# Nanobody recognition of a Bacillota carbohydrate-binding domain-containing protein

The target is a carbohydrate-binding domain-containing protein from Bacillota.

Target sequence: MKITGGTYNVGSTLDAFEANDSISISDGSFNITTNKDGFHCENDEAEGTITITGGTFTINGASDGIQVCALLQIDGGDFNITAAEGLEATYILINDGNITINASDDGINASTKTNAYETAIEINGGYLNVAVGQGDTDALDANGSIYVNGGTINVTAQMSSFDYDGKAEFNGGTIIINGQEVTEIPQSMMGGGMRGGMGGGRRGY

Starting nanobody, numbered sequentially rather than by an antibody scheme: EVQLVESGGGVVQPGGSLRLSCVASRIDVSLTANAWYRQTPGNQRDWLATIIRSGVTTYADSVKGRFTVSRDNAKNTVYLQMNSLRPEDTALYYCRDFAGNYWGQGTLVTVSS

This is the structural model for those sequences.
Amino acid sequence: MKITGGTYNVGSTLDAFEANDSISISDGSFNITTNKDGFHCENDEAEGTITITGGTFTINGASDGIQVCALLQIDGGDFNITAAEGLEATYILINDGNITINASDDGINASTKTNAYETAIEINGGYLNVAVGQGDTDALDANGSIYVNGGTINVTAQMSSFDYDGKAEFNGGTIIINGQEVTEIPQSMMGGGMRGGMGGGRRGY
Amino acid sequence: EVQLVESGGGVVQPGGSLRLSCVASRIDVSLTANAWYRQTPGNQRDWLATIIRSGVTTYADSVKGRFTVSRDNAKNTVYLQMNSLRPEDTALYYCRDFAGNYWGQGTLVTVSS
């Protein structure tokens, strides 16, 4: 699927835009209300990609704003996403864009769906505003690694801002968590505990 | 200071080939994602190809099957092999390293009969 422009007003109980191969968007105006995904690519091979280089996107009511098996690459565009999960893929590569996500679950979620790519979130630029709801939710959640090499990442999260199983690298850019600029990607905030300060009851024996 | 220096541009006939090089200094290209872009006058830079940290590559549809991005970590260099060149490939070509939004100065490719 290749979209180079146009105006799309979509109301759907299913995925608003779906492909079995790949999706490529260089421009367009998208106003989407859906009960499933705004954009969905099911292909779990290396070619199973969504690549967005421009456009204006308003996505509401979605299960996932944008869901991709292999690679989500964003090089530009203006996004306003209200969903259960904002972005989901094995590898999420954000090179540029103005991205606002209001998620009731995870904001940006790198979850292993294929071995074609490392499971990771990589942010090299852009302006990200990610807000998540209460409970066991993460603004940036990777079942792998998180790399921040540039851009501005503004996170609003009550419990967990960053959760990762692999590496966390902060090589450049600006990270703001709940109004406070940080100098490193925090250790996992899952369960609300700080390392070394966690007292735990014994469970048995 | 970080520098990216492109080279290998020039004039070529339609159907020809060129190999662009991007030599990095004071940054390790093996630790980041790298990309190639091109720009025609009056337009935004168009993304062409990315090589991610793991070495996997992605391509714009307009160049898929004709262009190949690669990286030589020992030389701290990123390449763009361009085959089956067309007049519409005429542009200023830039390399980019995403670890701080570094860009090269560009190298000109002209495809004309």

All structures and binding outcomes described here come from computation, and none from measurement.

1. The mutant A33L/I52L/R53K is predicted to bind worse than its parent, the starting nanobody. In the parent's CDR2, Ile52 rests on target Tyr91 and Leu93, while Arg53 lies against target Tyr147 and forms a salt bridge with Glu169. Ala33, in CDR1, just grazes target Asn124. Lysine keeps the charge but lacks the flat guanidinium group that suits an aromatic neighbor. The mutant cannot be placed reliably, however, so the cause remains open.

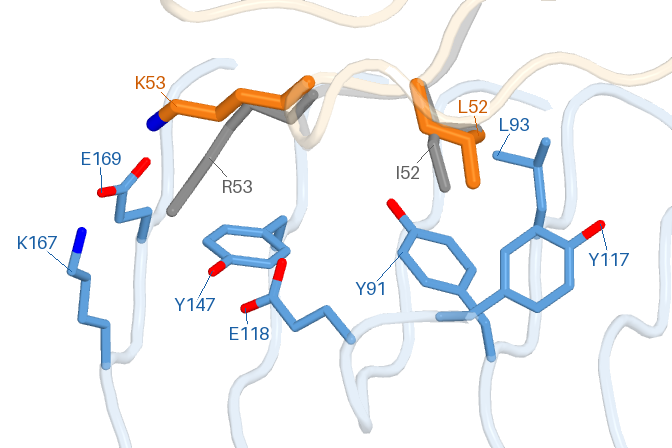
R53K and I52L laid onto the parent's pose near target Tyr91, Leu93, Tyr147 and Glu169, with old side chains gray, new ones orange and target residues blue. Here and below, any dashes link polar atoms that lie close in one sampled model; the description keeps to bonds found in a majority of the models.

2. With T50V/F98V, predicted affinity decreases. The parent's Thr50, in CDR2, brushes target Gln73, and its CDR3 residue Phe98 covers target Asn95 and Asn124. Valine removes a hydroxyl at the first position and a broad ring at the second. Either loss could matter, but no dependable pose emerges to distinguish them.

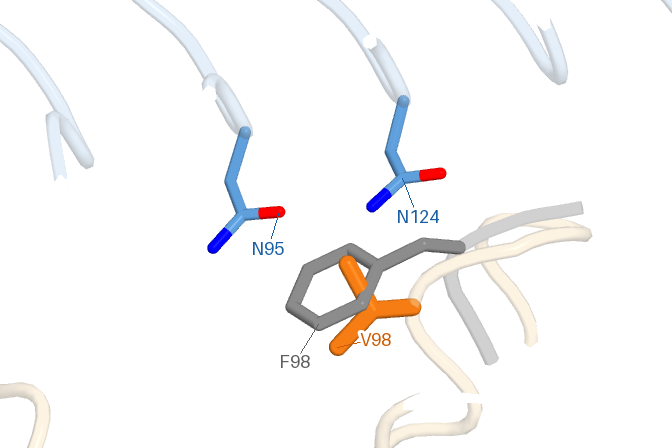
F98V with target Asn95 and Asn124.

3. V56I/R96M/A99I is predicted to impair binding. In the parent, CDR2 Val56 sits against target Tyr117, CDR3 Ala99 lightly touches target Asn149, and Arg96 has no persistent partner on the target. The isoleucines may crowd these sites, although the mutant's placement is too uncertain to tell.

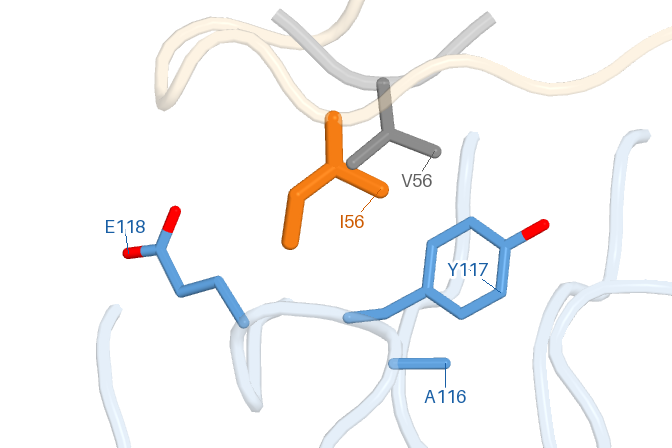
V56I with target Ala116, Tyr117 and Glu118.

4. A33S/T58S is predicted to bind far more tightly and becomes the parent. Where Ala33 only skimmed target Asn124, Ser33 hydrogen-bonds to target Glu122, a good pairing of a small donor with a carboxylate. Ser58 gives up the threonine's hydrogen bond to target Gln73 and keeps only faint contact with Leu71, Gln73 and Tyr117. Binder Thr50 now bonds to Gln73, and framework Tyr37 gains a bond to target Asp75. Ser33 offers the more obvious explanation, but neither substitution is tested alone.

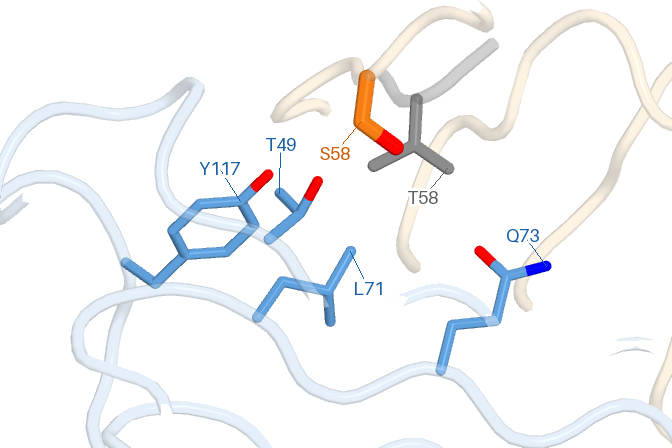
T58S with target Thr49, Leu71, Gln73 and Tyr117.

5. I52L/A99G comes out far behind in the prediction. Leu52 lies on target Tyr91 and Tyr117, as Ile52 does in the parent. Gly99 loses the alanine's packing against target Asn149, but binder Thr32 takes up contact there, and the backbone of binder Ser33 bonds to target Glu122. These modest exchanges do not explain so large a decline.

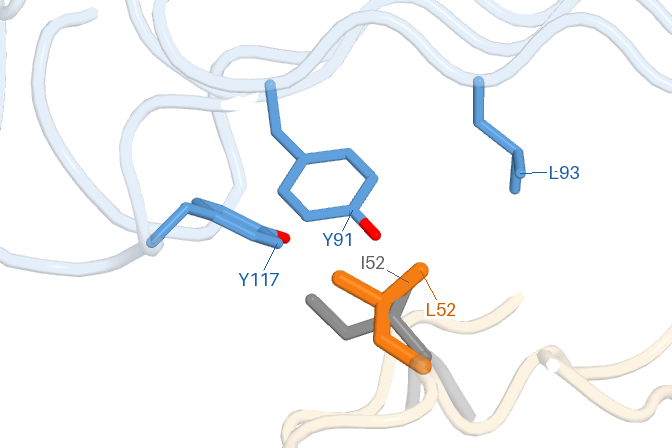
I52L with target Tyr91, Leu93 and Tyr117.

6. For R53E/S58Y/F98L, predicted affinity decreases sharply, and no trustworthy pose is found. Glu53 would put a negative charge opposite target Glu169, where arginine makes a salt bridge. Tyr58 adds bulk near target Leu71 and Gln73, and Leu98 removes the ring that rests on target Leu93, Asn95 and Asn124. Charge repulsion is a plausible contributor, though all three could share the blame.

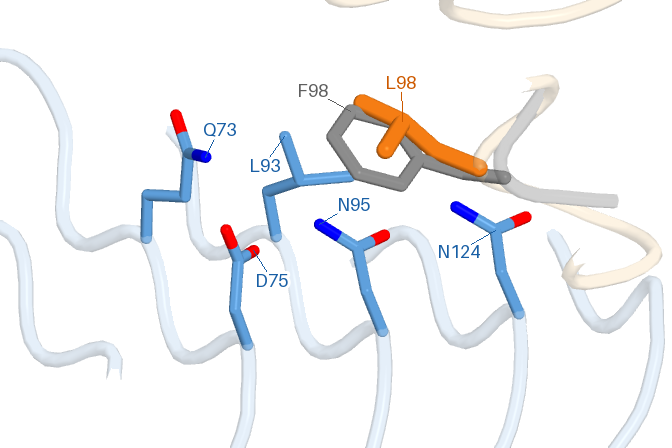
F98L laid onto the parent's pose beside target Leu93, Asn95 and Asn124.

7. The CDR3 mutant F98Y/A99G is predicted to bind more weakly. Tyr98 stays on target Asn95 and Asn124 and adds hydrogen bonds to Gln73 and Asp75, while Gly99 loosens the contact with target Asn149. Binder Ser33 takes over the packing on target Leu93 and gains a backbone bond to Glu122, which binder Arg53 also contacts. The richer network does not account for the outcome: added hydrogen bonds need not mean a better design.

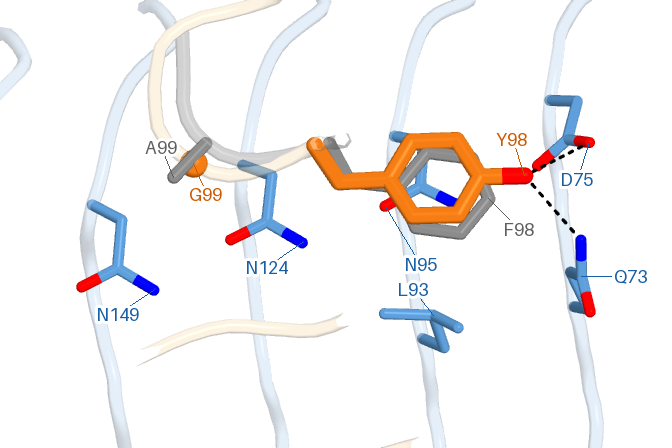
F98Y and A99G with target Gln73, Asp75, Asn95, Asn124 and Asn149.

8. A99G/N101Q is predicted to bind much worse. The parent's Asn101, in CDR3, makes no lasting target contact, whereas the longer Gln101 reaches the backbone of target Asn124. The backbone bond from binder Ser33 to target Glu122 appears again. Gly99 once more gives up packing on target Asn149, the only evident loss and an incomplete explanation.

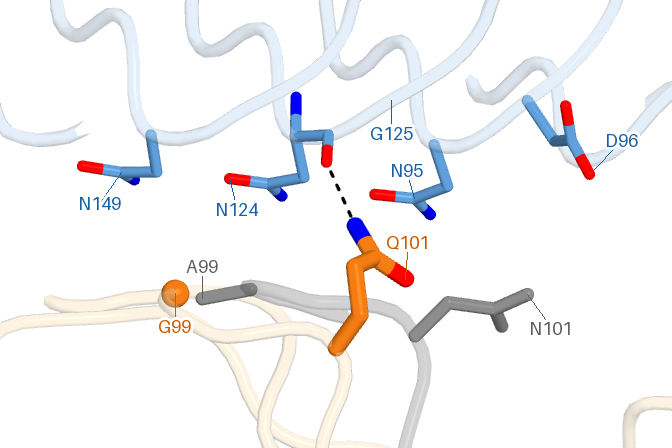
A99G and N101Q with target Asn95, Asn124, Gly125 and Asn149.

9. I52F/V56W/A99R is predicted to impair binding severely. The parent fits compact side chains against the target: Ile52 on Tyr91 and Tyr117, Val56 on Tyr117, and Ala99 on Asn149. All three replacements are considerably larger. Aromatic rings can pair well with tyrosines, but the lack of a credible pose suggests that there may be too little room here.

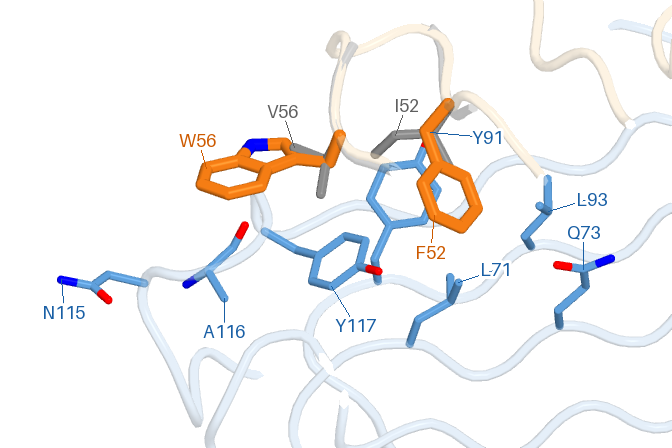
I52F and V56W laid onto the parent's pose near target Tyr91, Leu93, Ala116 and Tyr117.

10. Predicted affinity decreases greatly with T50S/R53K, and the nanobody adopts a different pose. Ser50 lacks the threonine's bond to target Gln73 and only brushes Glu118. Lys53 leaves target Tyr147 and Glu169 for a glancing contact with Glu122. Although both substitutions are conservative, the parent's arrangement appears to need the particular shape of at least one original side chain.

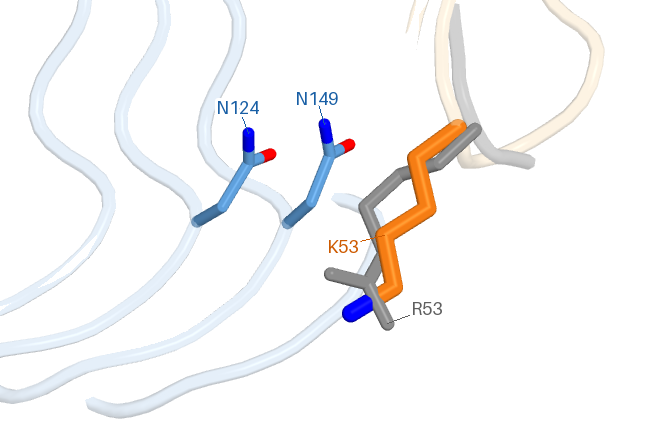
R53K, with the parent laid onto the mutant's pose and target Asn124 and Asn149 drawn.

11. S33G/F98L is predicted to bind far more weakly. Glycine removes the hydroxyl that bonds to target Glu122, and leucine replaces the flat ring over target Leu93, Asn95 and Asn124. The mutant has no well-defined pose, so the loss of these neighboring contacts is an inferred cause.

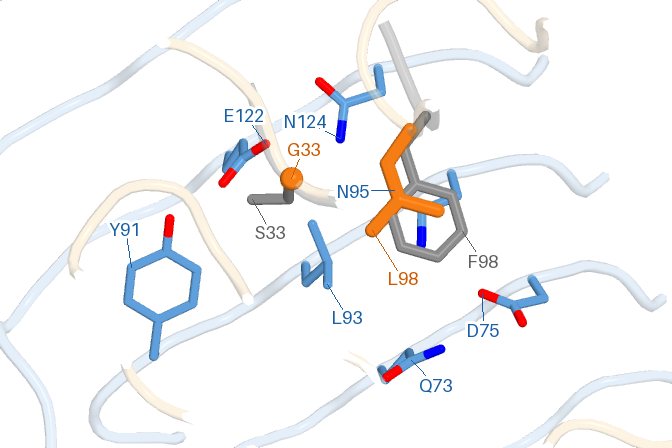
F98L and S33G laid onto the parent's pose near target Leu93, Asn95, Glu122 and Asn124.

12. S33R/F98I/G100S falls far behind in the prediction. Arg33 could in principle pair with target Glu122, but it is much longer than the serine that already reaches it. Ile98 removes the aromatic face from target Asn95 and Asn124, and Ser100 may restrict CDR3 at a position with no stable target contact. Without a reliable pose, these effects cannot be separated.

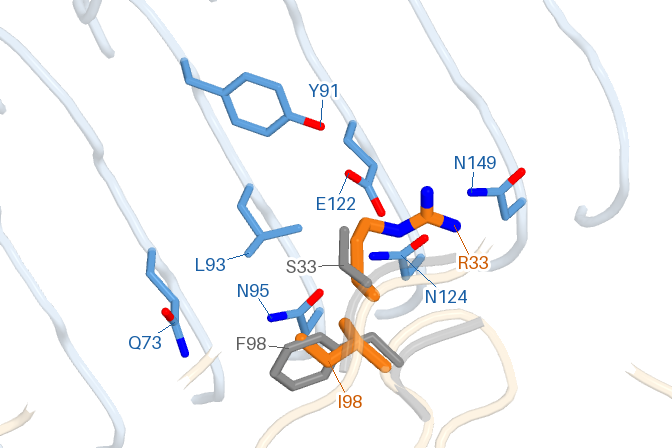
F98I and S33R laid onto the parent's pose near target Leu93, Asn95, Glu122 and Asn124.

13. V29L/A99G is predicted to bind much more weakly. Binder position 29, in CDR1, has no sustained target contact with either side chain. As Gly99 eases away from target Asn149, binder Thr32 moves against it, and binder Thr50 loses its bond to target Gln73. This suggests a small shift across the interface, which cannot be assigned to either substitution.

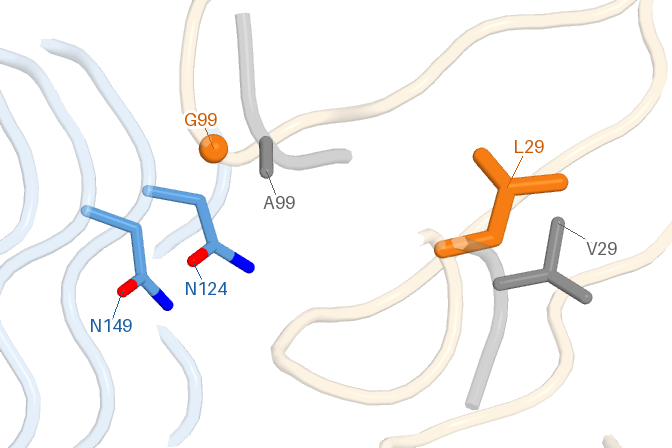
A99G and V29L with target Asn124 and Asn149.

14. T32A/F98Y/A99G is predicted to improve binding and is carried forward. Ala32, in CDR1, lightly touches target Glu122, Asn124 and Asn149, where the parent's Thr32 has no regular contact. Tyr98 bonds to target Gln73 while still covering Asn95 and Asn124, and Gly99 only grazes Asn124 and Asn149. Binder Ser33 adds packing on target Leu93 and a backbone bond to Glu122. Only T32A separates this mutant from mutant 7, so it makes the difference in this background. The smaller side chain may let CDR1 settle closer alongside Gly99.

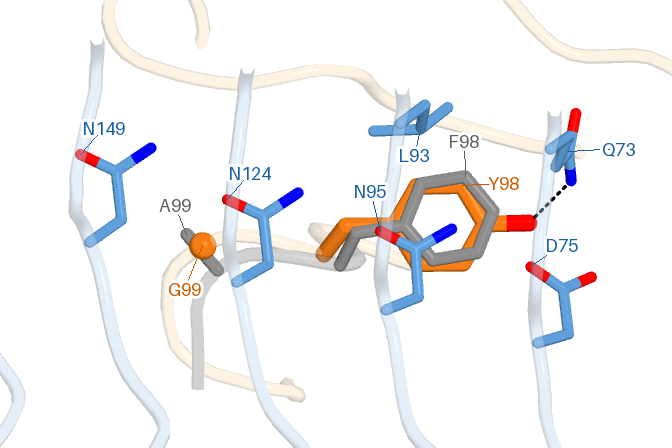
F98Y and A99G with target Gln73, Leu93, Asn95, Asn124 and Asn149.

15. S54R/Y98D is predicted to bind far worse than the new parent and yields no convincing pose. In CDR2, the parent's Ser54 hydrogen-bonds to target Glu118, and arginine may be too long for that spot despite its complementary charge. Asp98 gives up the ring on target Asn95 and Asn124, is probably too short to reach Gln73, and would bring a negative charge near Asp75.

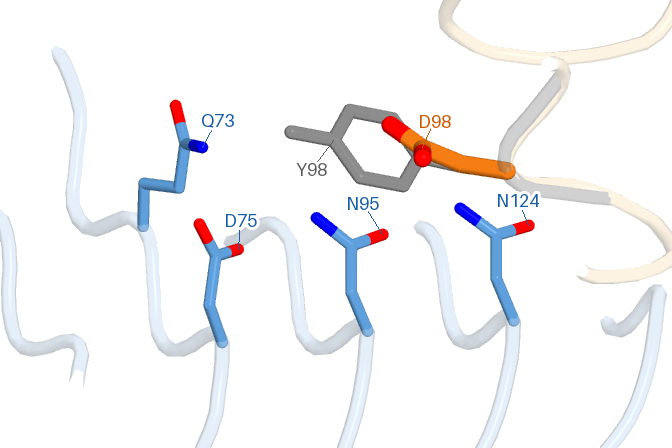
Y98D laid onto the parent's pose with target Gln73, Asp75, Asn95 and Asn124.

16. With A32S/S33A/Y98L, predicted affinity decreases steeply. Ser32 adds a hydroxyl where alanine lightly meets the target, Ala33 cannot make the side-chain bond to target Glu122, and Leu98 lacks both the ring and the hydroxyl that serves target Gln73. The pose is uncertain, but the result fits the poor predicted showing of every mutant with a non-aromatic residue at binder position 98.

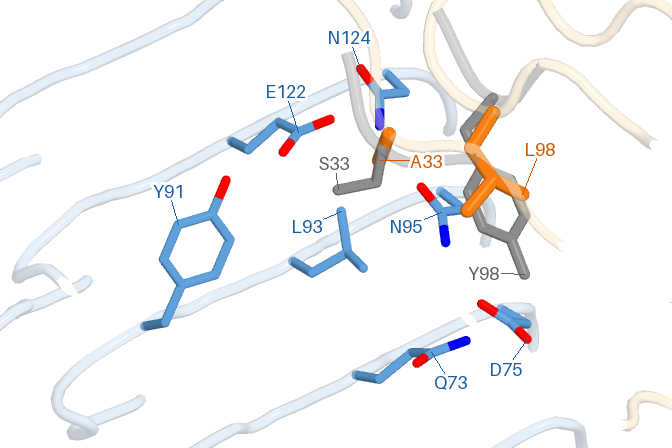
Y98L and S33A laid onto the parent's pose near target Gln73, Leu93, Asn95, Glu122 and Asn124.

17. V56S/N101Q comes out ahead in the prediction and is retained. Ser56 preserves the valine's contact with target Tyr117 and adds a hydrogen bond to the backbone of Ala116, while the backbone of binder Thr57 bonds to Tyr117. Gln101 reaches the backbone of target Asn95 and Asn124, unlike the shorter asparagine. Both substitutions thus offer polar partners to target loops. Their shares are unresolved, and mutant 8 shows that Gln101 does not ensure a gain.

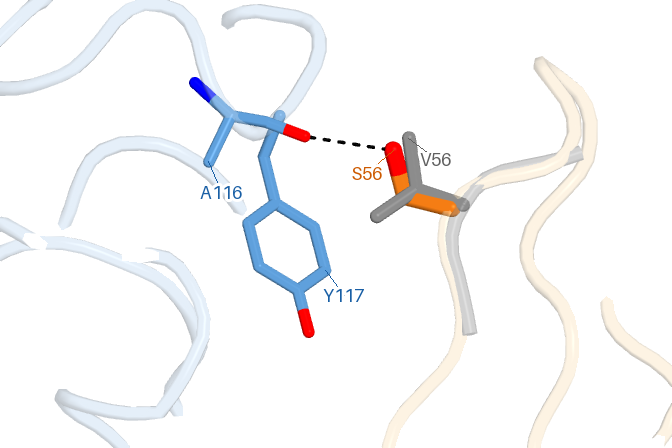
V56S with target Ala116 and Tyr117.

The best design overall is mutant 17, which carries T32A/A33S/V56S/T58S/F98Y/A99G/N101Q. It is predicted to bind far better than the starting nanobody, and its interface is modelled with confidence.

Final sequence: EVQLVESGGGVVQPGGSLRLSCVASRIDVSLASNAWYRQTPGNQRDWLATIIRSGSTSYADSVKGRFTVSRDNAKNTVYLQMNSLRPEDTALYYCRDYGGQYWGQGTLVTVSS

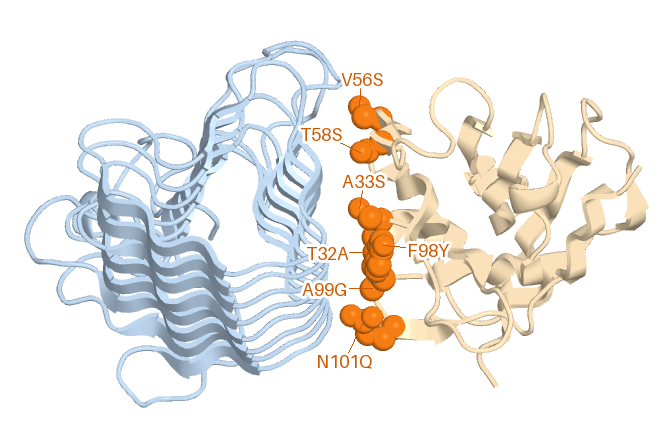
The whole final complex, with the target pale blue, the binder pale orange and side chains that differ from the start as orange spheres.

On the target's strands, the predictions favor a mixture of packing and short polar contacts. Binder Trp47 rests on target Thr51 and Gln73, and Thr50 hydrogen-bonds to Gln73. Ser33 supplies a small donor for target Glu122 while lying against Leu93, and Ile52 provides compact hydrophobic contact with target Tyr91 and the loop residue Tyr117. Arg53 covers target Tyr147 and pairs with Glu169, despite the like charge of target Lys167 nearby.

At the target's loops, the predictions favor an aromatic ring at binder position 98 over Asn95 and Asn124, with tyrosine also reaching Gln73. Ser56 and Gln101, introduced together, supply hydrogen bonds to the target backbone at Ala116, Asn95 and Asn124. Gly99 is favored only in designs that also carry Ala32 and Tyr98.

The changes to avoid are a non-aromatic residue at binder position 98, replacement of Ser33, Thr50, Ile52 or Arg53, and added bulk at 56 or 99. Because each was tried alongside other substitutions, these cautions describe patterns in the predictions rather than isolated effects.